Biochemist: What is the target, and where on it are we looking?

Structural biologist: It is a phosphopantetheine-binding protein from Symbiobacterium, possibly a single domain of it. The site is a largely helical surface, rich in glutamate, with some hydrophobic side chains and short stretches of loop.

Biochemist: The target sequence is: MNLKYEALKVIREQVGDRGIGLTTTVAALTEKYETSIEQLVEALESEFGVELSEELVVDAETVGDLCALVARADE

The starting binder, an antibody Fv, is: VH: QVQLKESGPGILQPSQTLSLTCSFSGFSLSTPFETVSWIRQPSGKGLEWLAHIYSSDGKNYNPSLKSRLKISKDTSNNQVFLKITSVDTADTATYYCVQRRKDYWGQGTSVTVSS VL: DIVLTQSPGSLAVSLGQRATISCRASESSPYGRNRAMHWYQQKPGQPPKLLIYRVSNRASGIPDRFSGSGSRTDFTLTINPVEADDVATYYCQQKRGNPLTFGAGTKLEIK

Modelled complex:
């Protein structure tokens, strides 16, 4: 199961940019698209039915970090 | 204890702008990941989500109503606002504000749009 | 919009018996998970109250006679045993799509 890449697809759909990669920083994403970390987290939690730790979310630097949290929360 | 209270005009006429205020206590929109939502319910009918605003000032709107909705907040005064432009009788409902993640609801405020 | 179809629209159940309320979503998650389904109880003159979040998790203070289950497009709220205090309207809600949507409700009565 490839939840990390499925989570990336959700983020790409959320902001409407298929060029978002796992190395894209959350700060750059939220600045460019006027989206918030909360909107990204809610999209992931709702789509996958998981609860992401706020402590770990605050420490996520890249889109890849957020996507990895989804994969681990599903376990 | 978390409390939310809605206030609004009670009655207004078609084409006017509905302005709603949610005043709350027991939490702050300066706290990360806090969210306040607006949901409405016509009398004897189901629930319709309108919008929510995050502590980060991020916003989501119901797409079918987005052109008529504006949500905003005043963090220092613990208030969230919703405006609905160009109202008609279909906007008659009880309006609730909700602390979204912990699911605390206000008691609701009744709004009637009379022709 | 994701349409939630609740059944039945109303339900009469004897005290001490089981009540089962169904909610069907018009689409499932393309990612194989569809856990953003929640259940609310609403009594006359009151705001809705969260019962079950993410399919099967009871909200704080909700007794274990309330349970939720389901997957993909088919979800169920079970009340067992039914007590007099359970007379209310029950709504399912999904938080996956935009807009967030609710079912039309199921009225529970004691017969």
């Amino acid at each position: 199961m490839n939840l990390k890449y499925e989570a990336l697809k959700v983020i790409r759909e959320q902001v409407g940019d298929r060029g978002i990669g796992l190395t894209t920083t959350v700060a750059a994403l939220t600045e460019k698209y006027e989206t918030s970390i909360e909107q990204l987290v809610e999209a992931l939690e709702s789509e996958f039915g998981v609860e992401l730790s706020e402590e770990l979310v605050v420490d996520a630097e890249t889109v890849g970090d957020l996507c990895a949290l989804v994969a681990r929360a599903d376990e | 204890q978390v409390q939310l209270k809605e206030s609004g005009p009670g009655i207004l006429q078609p084409s006017q702008t509905l302005s709603l205020t949610c005043s709350f206590s027991g939490f702050s929109l300066s706290t990360p990941f806090e969210t306040v939502s607006w949901i409405r319910q016509p009398s004897g009918k189901g629930l319709e989500w309108l919008a929510h605003i995050y502590s980060s000032d991020g916003k989501n709107y119901n797409p079918s109503l987005k052109s008529r909705l504006k949500i905003s907040k005043d963090t220092s005064n613990n208030q969230v606002f919703l405006k609905i432009t160009s109202v008609d009788t279909a906007d008659t409902a009880t309006y609730y504000c909700v602390q979204r993640r912990k699911d605390y609801w206000g008691q609701g405020t009744s709004v009637t749009v009379s022709s | 919009d994701i349409v939630l179809t609740q059944s039945p629209g109303s339900l009469a159940v004897s005290l001490g018996q089981r009540a089962t309320i169904s909610c069907r979503a018009s689409e499932s998650s393309p990612y194989g998970r569809n856990r953003a389904m929640h259940w609310y109880q609403q009594k006359p003159g009151q705001p809705p109250k969260l019962l079950i979040y993410r399919v099967s998790n009871r909200a704080s203070g909700i007794p274990d006679r309330f349970s939720g289950s389901g997957s993909r497009t088919d979800f169920t709220l079970t009340i067992n045993p039914v007590e007099a205090d359970d007379v209310a309207t029950y709504y399912c809600q999904q938080k996956r799509g935009n807009p967030l949507t609710f079912g039309a409700g199921t009225k529970l009565e004691i017969k």

Structural biologist: Numbering runs sequentially along each chain. HC and LC mark the antibody's heavy and light chains, and unprefixed residues are the target's. Every structure and binding verdict here comes from computation, not experiment. The starting Fv, our first baseline, has no reliably predicted pose.

Biochemist: Round one pairs HC G58K, in CDR-H2, with LC S29A, in CDR-L1. Can that be regarded as beneficial for engaging the target?

Structural biologist: No, it is predicted to be detrimental. The pair adds a positive charge and removes a hydroxyl, but neither version docks convincingly, so contacts cannot explain the result.

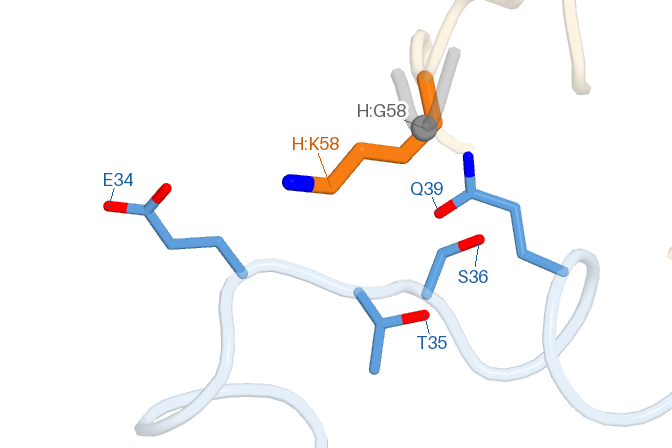
HC G58K near target E34, T35, S36 and Q39, with the old side chain gray, the new one orange and target residues blue. The close-ups each come from a single predicted structure, whose polar contacts are dashed; only those that persist from model to model count as bonds in the text.

Biochemist: Is binding gained or reduced with HC S56Y in CDR-H2 plus HC R101K in CDR-H3?

Structural biologist: Reduced, in the prediction. A small hydroxyl side chain becomes a bulky aromatic, and a guanidinium becomes an amine. With the pose still uncertain, I cannot blame either.

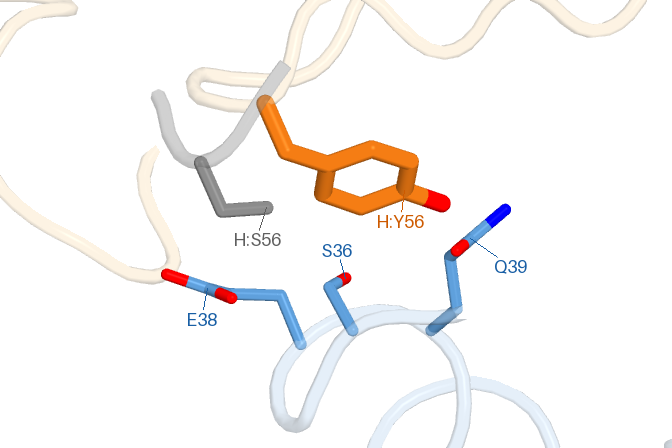
HC S56Y with target S36, E38 and Q39.

Biochemist: Judge HC Y54W, also in CDR-H2. Does binding drop?

Structural biologist: Yes, predicted binding drops. Tryptophan offers a larger ring and lacks the phenolic hydroxyl, but there is no dependable pose in which to interpret that trade.

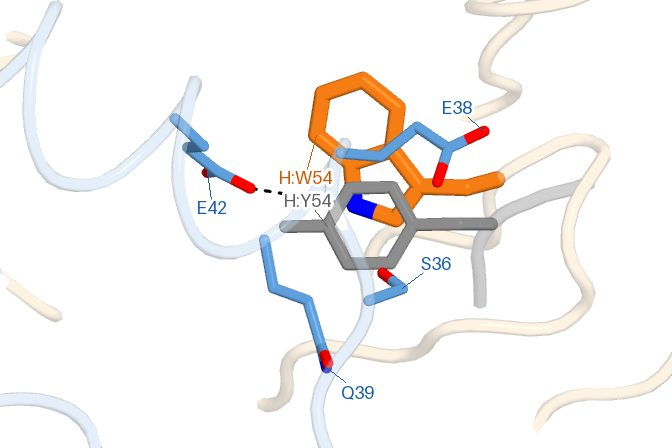
HC Y54W with target S36, E38, Q39 and E42.

Biochemist: Which better describes HC F33T, in CDR-H1: a stronger binder than the baseline, or a weaker one?

Structural biologist: A weaker one, as modelled. Threonine offers much less hydrophobic surface than phenylalanine, which could matter, though the docking remains too unsettled to say.

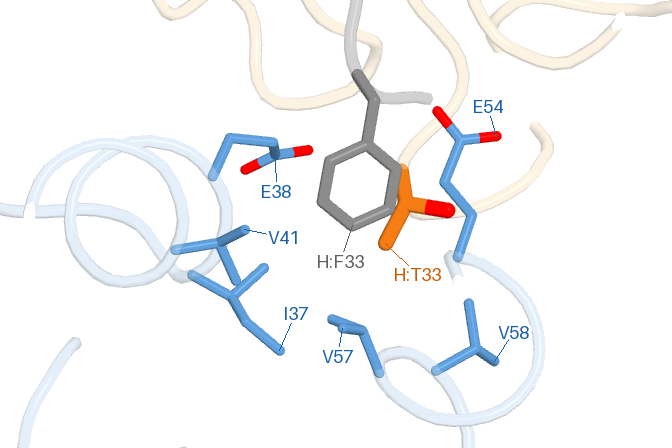
HC F33T with target I37, E38, V41, E54, V57 and V58.

Biochemist: Suppose someone swapped in HC R101T. Would that be an upgrade?

Structural biologist: No, a predicted downgrade. Giving up a positive charge against an acidic target is a plausible cost, but there are no trustworthy contacts to confirm it.

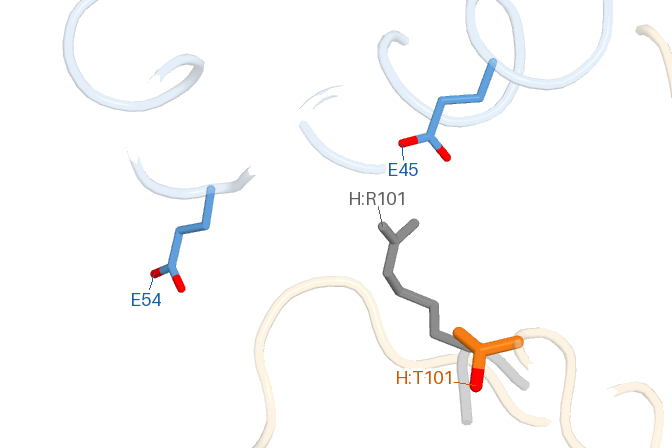
HC R101T with target E45 and E54.

Biochemist: Would LC Y31Q with LC R33G, both in CDR-L1, be beneficial?

Structural biologist: No, the pair is computed to be detrimental. The loop sheds an aromatic ring and a positive charge at once. Placement is again uncertain, so the baseline remains the starting Fv.

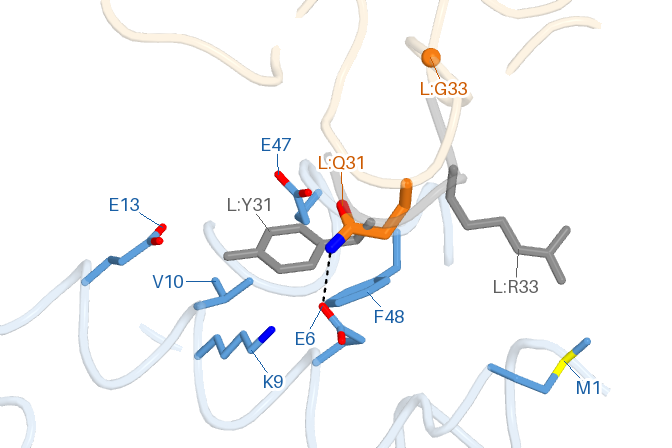
LC Y31Q and LC R33G with target M1, E6, K9, V10, E13, E47 and F48.

Biochemist: Is binding gained or reduced with LC P99L, in CDR-L3?

Structural biologist: Gained, and the predicted gain is large. The Fv now takes a definite pose, although the leucine makes no persistent contact with the target. Proline restricts the backbone, so replacing it may let the loop settle differently, but that is inference. LC P99L joins the baseline.

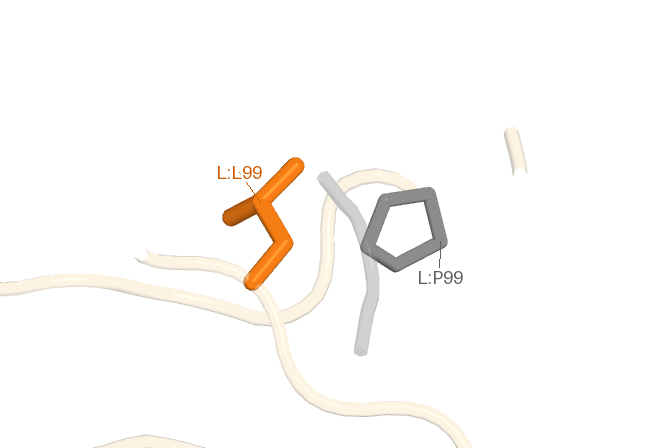
LC P99L, with no target residue close enough to be drawn.

Biochemist: Take HC D103N, in CDR-H3. Does binding drop?

Structural biologist: Yes, it drops steeply in the prediction. Neither side chain steadily touches the target. Yet HC R101 loses its salt bridge to E45, HC H52 its hydrogen bond to E42, and the HC S56 backbone its bond to E38. Perhaps the aspartate organizes the loop, making its charge useful even against an acidic target.

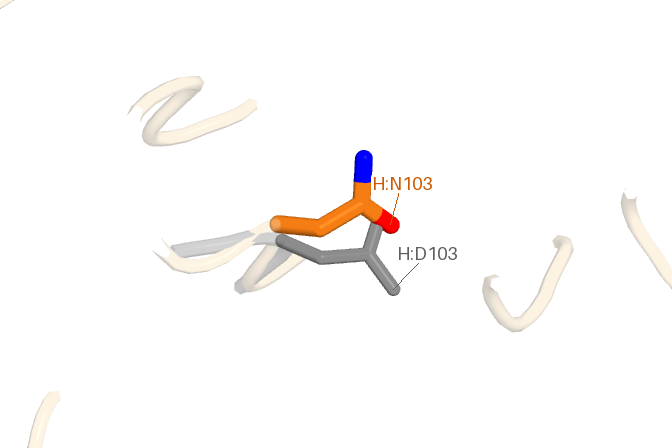
HC D103N, with the old binder laid onto the new pose and no target residue close enough to be drawn.

Biochemist: Does HC R100S, in CDR-H3, together with LC S29R make a stronger binder or a weaker one?

Structural biologist: A much weaker one, as modelled. HC R100 forms a salt bridge with E42, which serine does not replace. LC R29 packs against E47 and pairs with its charge, but gives up the serine's hydrogen bonds to that residue's side chain and backbone. LC Y31 also slips from K9 and V10 toward E6. The new salt bridge apparently falls short of compensating, though the mutations cannot be separated.

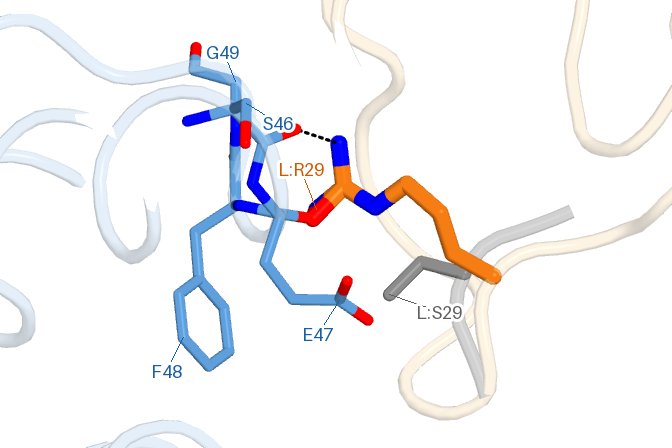
LC S29R with target S46, E47, F48 and G49.

Biochemist: Suppose we take LC S29G alone. Is that an upgrade?

Structural biologist: No, a large predicted downgrade. Glycine loses the hydrogen bonds to E47, while nearby LC R33 leaves L3 and LC N34 loses its backbone bond to G49. I infer that the serine helps pin CDR-L1 to the target, and glycine's flexibility may add to the cost.

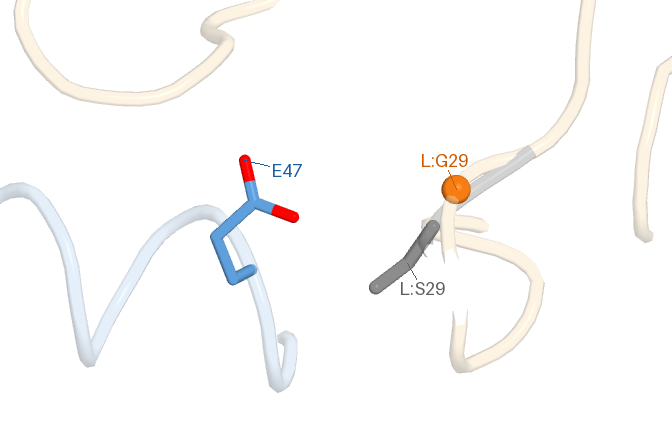
LC S29G with target E47.

Biochemist: Can LC Y31A plus LC R33S be regarded as beneficial?

Structural biologist: No, it is predicted to be strongly detrimental. In the baseline, LC Y31 lies against K9, V10, E47 and F48, while LC R33 rests on L3 and F48 and forms a salt bridge with D74. The small replacements both hydrogen-bond to E47, but reach none of the others. Those new bonds seem a poor exchange for broad packing and a charge pair.

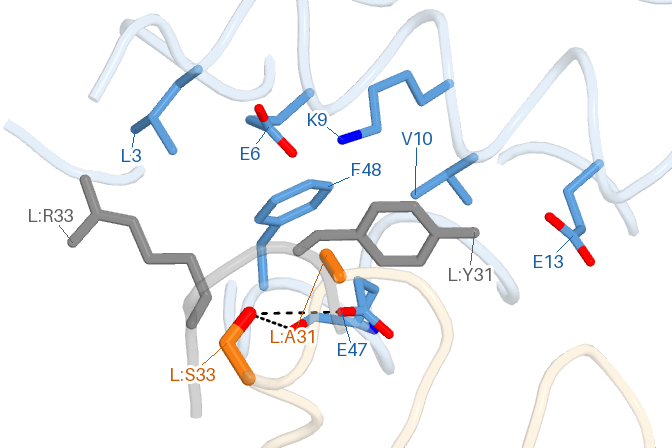
LC Y31A and LC R33S with target L3, E6, K9, V10, E13, E47 and F48.

Biochemist: And with LC R33P by itself, is binding gained or reduced?

Structural biologist: Sharply reduced, by the computation. Proline keeps no lasting contact, so the packing on L3 and F48 and the D74 salt bridge disappear. Its neighbours shift too, with LC Y31 leaving K9. Arginine probably suits this spot because its long chain covers hydrophobic surface while its tip meets an acid, although proline could also distort the loop.

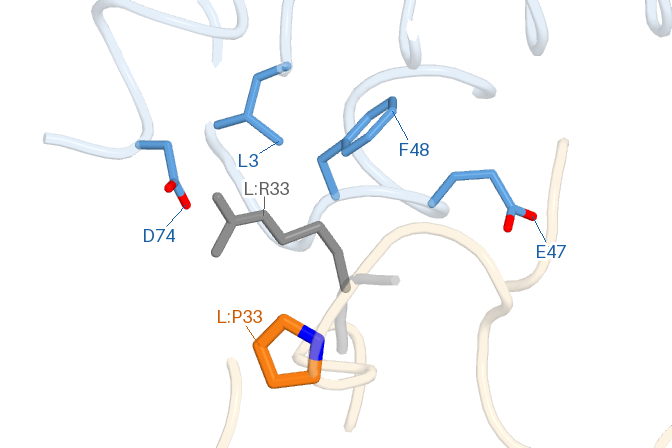
LC R33P with target L3, E47, F48 and D74.

Biochemist: Judge HC T35G, in CDR-H1, combined with HC Y54W. Does binding drop?

Structural biologist: No, predicted binding climbs, and both mutations enter the baseline. HC W54 packs on E38, Q39 and E42 as the tyrosine does, without its hydrogen bond to E42. HC position 35 has no steady target contact either way. Elsewhere, HC F33 gains packing on V41, HC S56 a bond to S36, and LC Y31 packing on E6, while some hydrogen bonds go, including HC H52 to E42.

Biochemist: But HC Y54W loses in round three.

Structural biologist: There it lacks both LC P99L and HC T35G. Glycine might make room for the larger ring, but neither mutation is tested alone on this background, so the credit belongs to the pair.

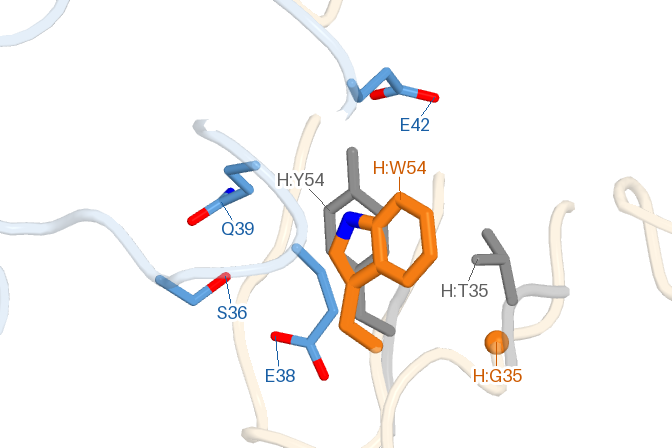
HC Y54W and HC T35G with target S36, E38, Q39 and E42.

Biochemist: Is LC R35K, in CDR-L1, a stronger binder than this baseline or a weaker one?

Structural biologist: A far weaker one, in the prediction. Arginine packs on E47 and forms a salt bridge with it, whereas lysine lies against G49 instead. LC A36 also loses its backbone bond to S46, and LC R54 its packing on V50. The charge is unchanged, so arginine's reach and flat guanidinium are probably what count.

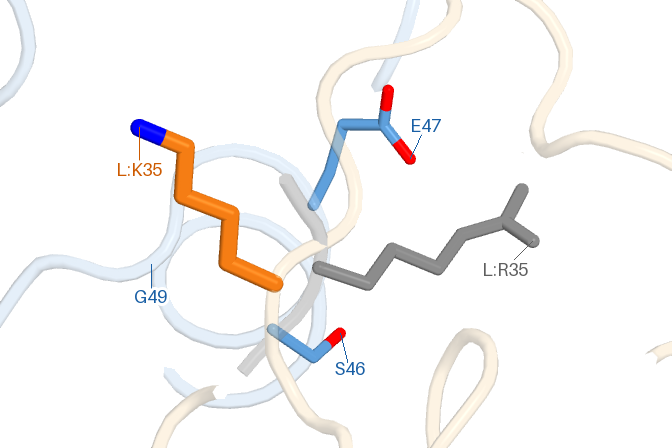
LC R35K with target S46, E47 and G49.

Biochemist: Suppose someone swapped in HC K59Y, in CDR-H2. An upgrade?

Structural biologist: No, more of a wash in predicted binding. Both residues hydrogen-bond to Q39 through their own backbone, which likely explains why the side chain matters little. The baseline keeps lysine.

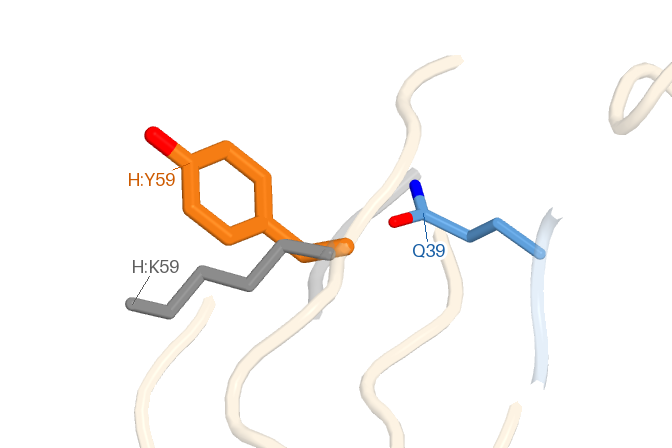
HC K59Y with target Q39.

Biochemist: Is HC R100T with LC N34K, in CDR-L1, beneficial?

Structural biologist: No, it is predicted to be detrimental. LC position 34 only grazes E47, F48 and G49 with either side chain. HC T100 forfeits the E42 salt bridge, and the HC S56 backbone bond to E38 goes too. Both rounds that remove HC R100 fare worse, which suggests it matters, but each includes another mutation.

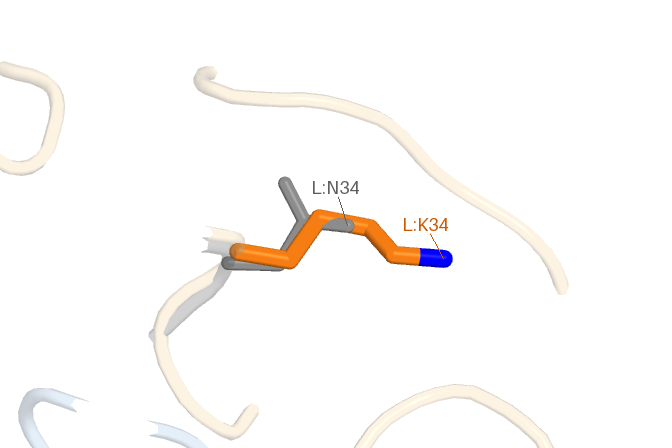
LC N34K, with no target residue close enough to be drawn.

Biochemist: Is binding gained or reduced with LC A36L in CDR-L1 and LC N98H in CDR-L3?

Structural biologist: Greatly reduced, as modelled. Leucine packs on G49 but loses the alanine's backbone-to-backbone bond with S46, perhaps because its bulk prevents a close approach. Histidine keeps the asparagine's hydrogen bonds to Q14 and E42 and adds packing, yet misses the bond to the Q39 backbone. HC N60 also loses its bond to Q39. Either mutation could be responsible.

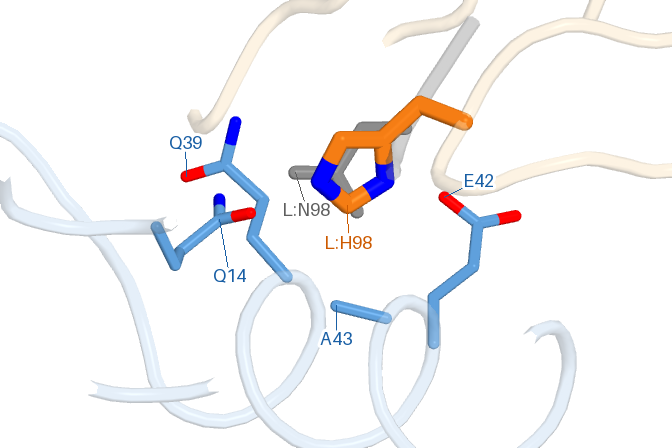
LC N98H with target Q14, Q39, E42 and A43.

Biochemist: Judge LC N98H paired with LC K95F, also in CDR-L3. Does binding drop?

Structural biologist: Yes, predicted binding drops a long way. Phenylalanine preserves the lysine's packing on E42 and S46 but cannot form its salt bridge with E42. The histidine now merely brushes Q14 and E42, without the asparagine's hydrogen bonds, and HC W54 comes off Q39. The pair seems to unravel the polar network around E42 and Q39.

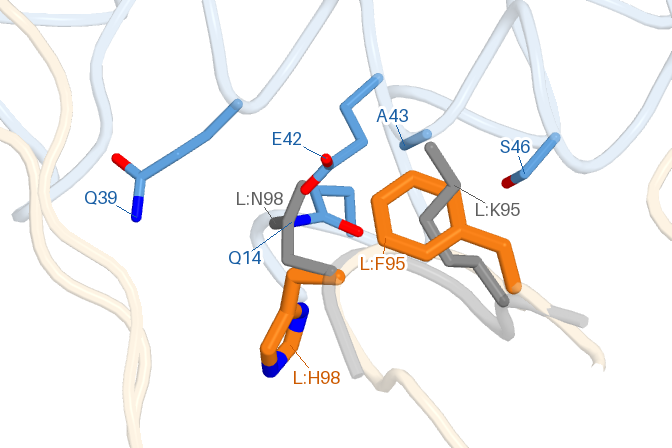
LC N98H and LC K95F with target Q14, Q39, E42, A43 and S46.

Biochemist: Which design comes out best overall?

Structural biologist: The one carrying LC P99L, HC T35G and HC Y54W. It has a confidently modelled interface and is predicted to bind far better than the start. Its sequence is: VH: QVQLKESGPGILQPSQTLSLTCSFSGFSLSTPFEGVSWIRQPSGKGLEWLAHIWSSDGKNYNPSLKSRLKISKDTSNNQVFLKITSVDTADTATYYCVQRRKDYWGQGTSVTVSS VL: DIVLTQSPGSLAVSLGQRATISCRASESSPYGRNRAMHWYQQKPGQPPKLLIYRVSNRASGIPDRFSGSGSRTDFTLTINPVEADDVATYYCQQKRGNLLTFGAGTKLEIK

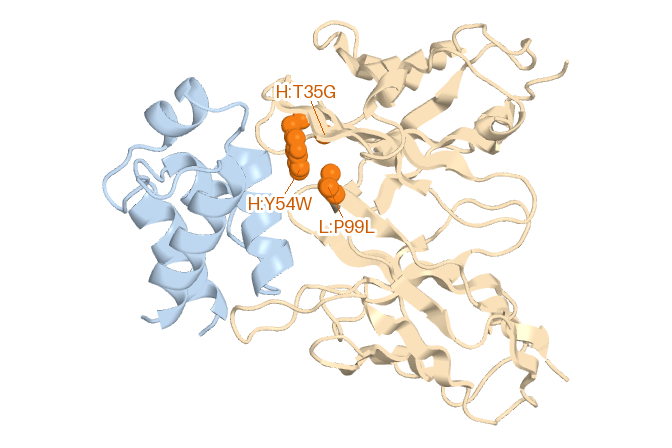
The whole final complex, with the target pale blue, the binder pale orange and the side chains that differ from the start as orange spheres.

Biochemist: So what does this target want from a binder?

Structural biologist: The predictions favor positive side chains placed precisely against its acids. HC R100 and LC K95 meet E42, HC R101 meets E45 and E54, LC R35 meets E47, LC R33 meets D74, and LC R54 meets E51. Aromatics supply broad packing: HC F33 around I37, V41, V57 and V58, HC W54 along E38, Q39 and E42, and LC Y31 across K9, V10 and F48.

Small polar residues suit the close approaches, with LC S29 at E47, HC S56 at S36 and E38, HC N60 at Q39, and LC N98 at Q14, Q39 and E42. Away from the contacts, the models favor leucine over proline at LC position 99, and keeping HC D103.

They argue against stripping the long or aromatic side chains from CDR-L1 and against treating lysine as equivalent to arginine at LC position 35. More tentatively, since those mutations come in pairs, they discourage removing the charges facing E42 or enlarging LC A36 and LC N98.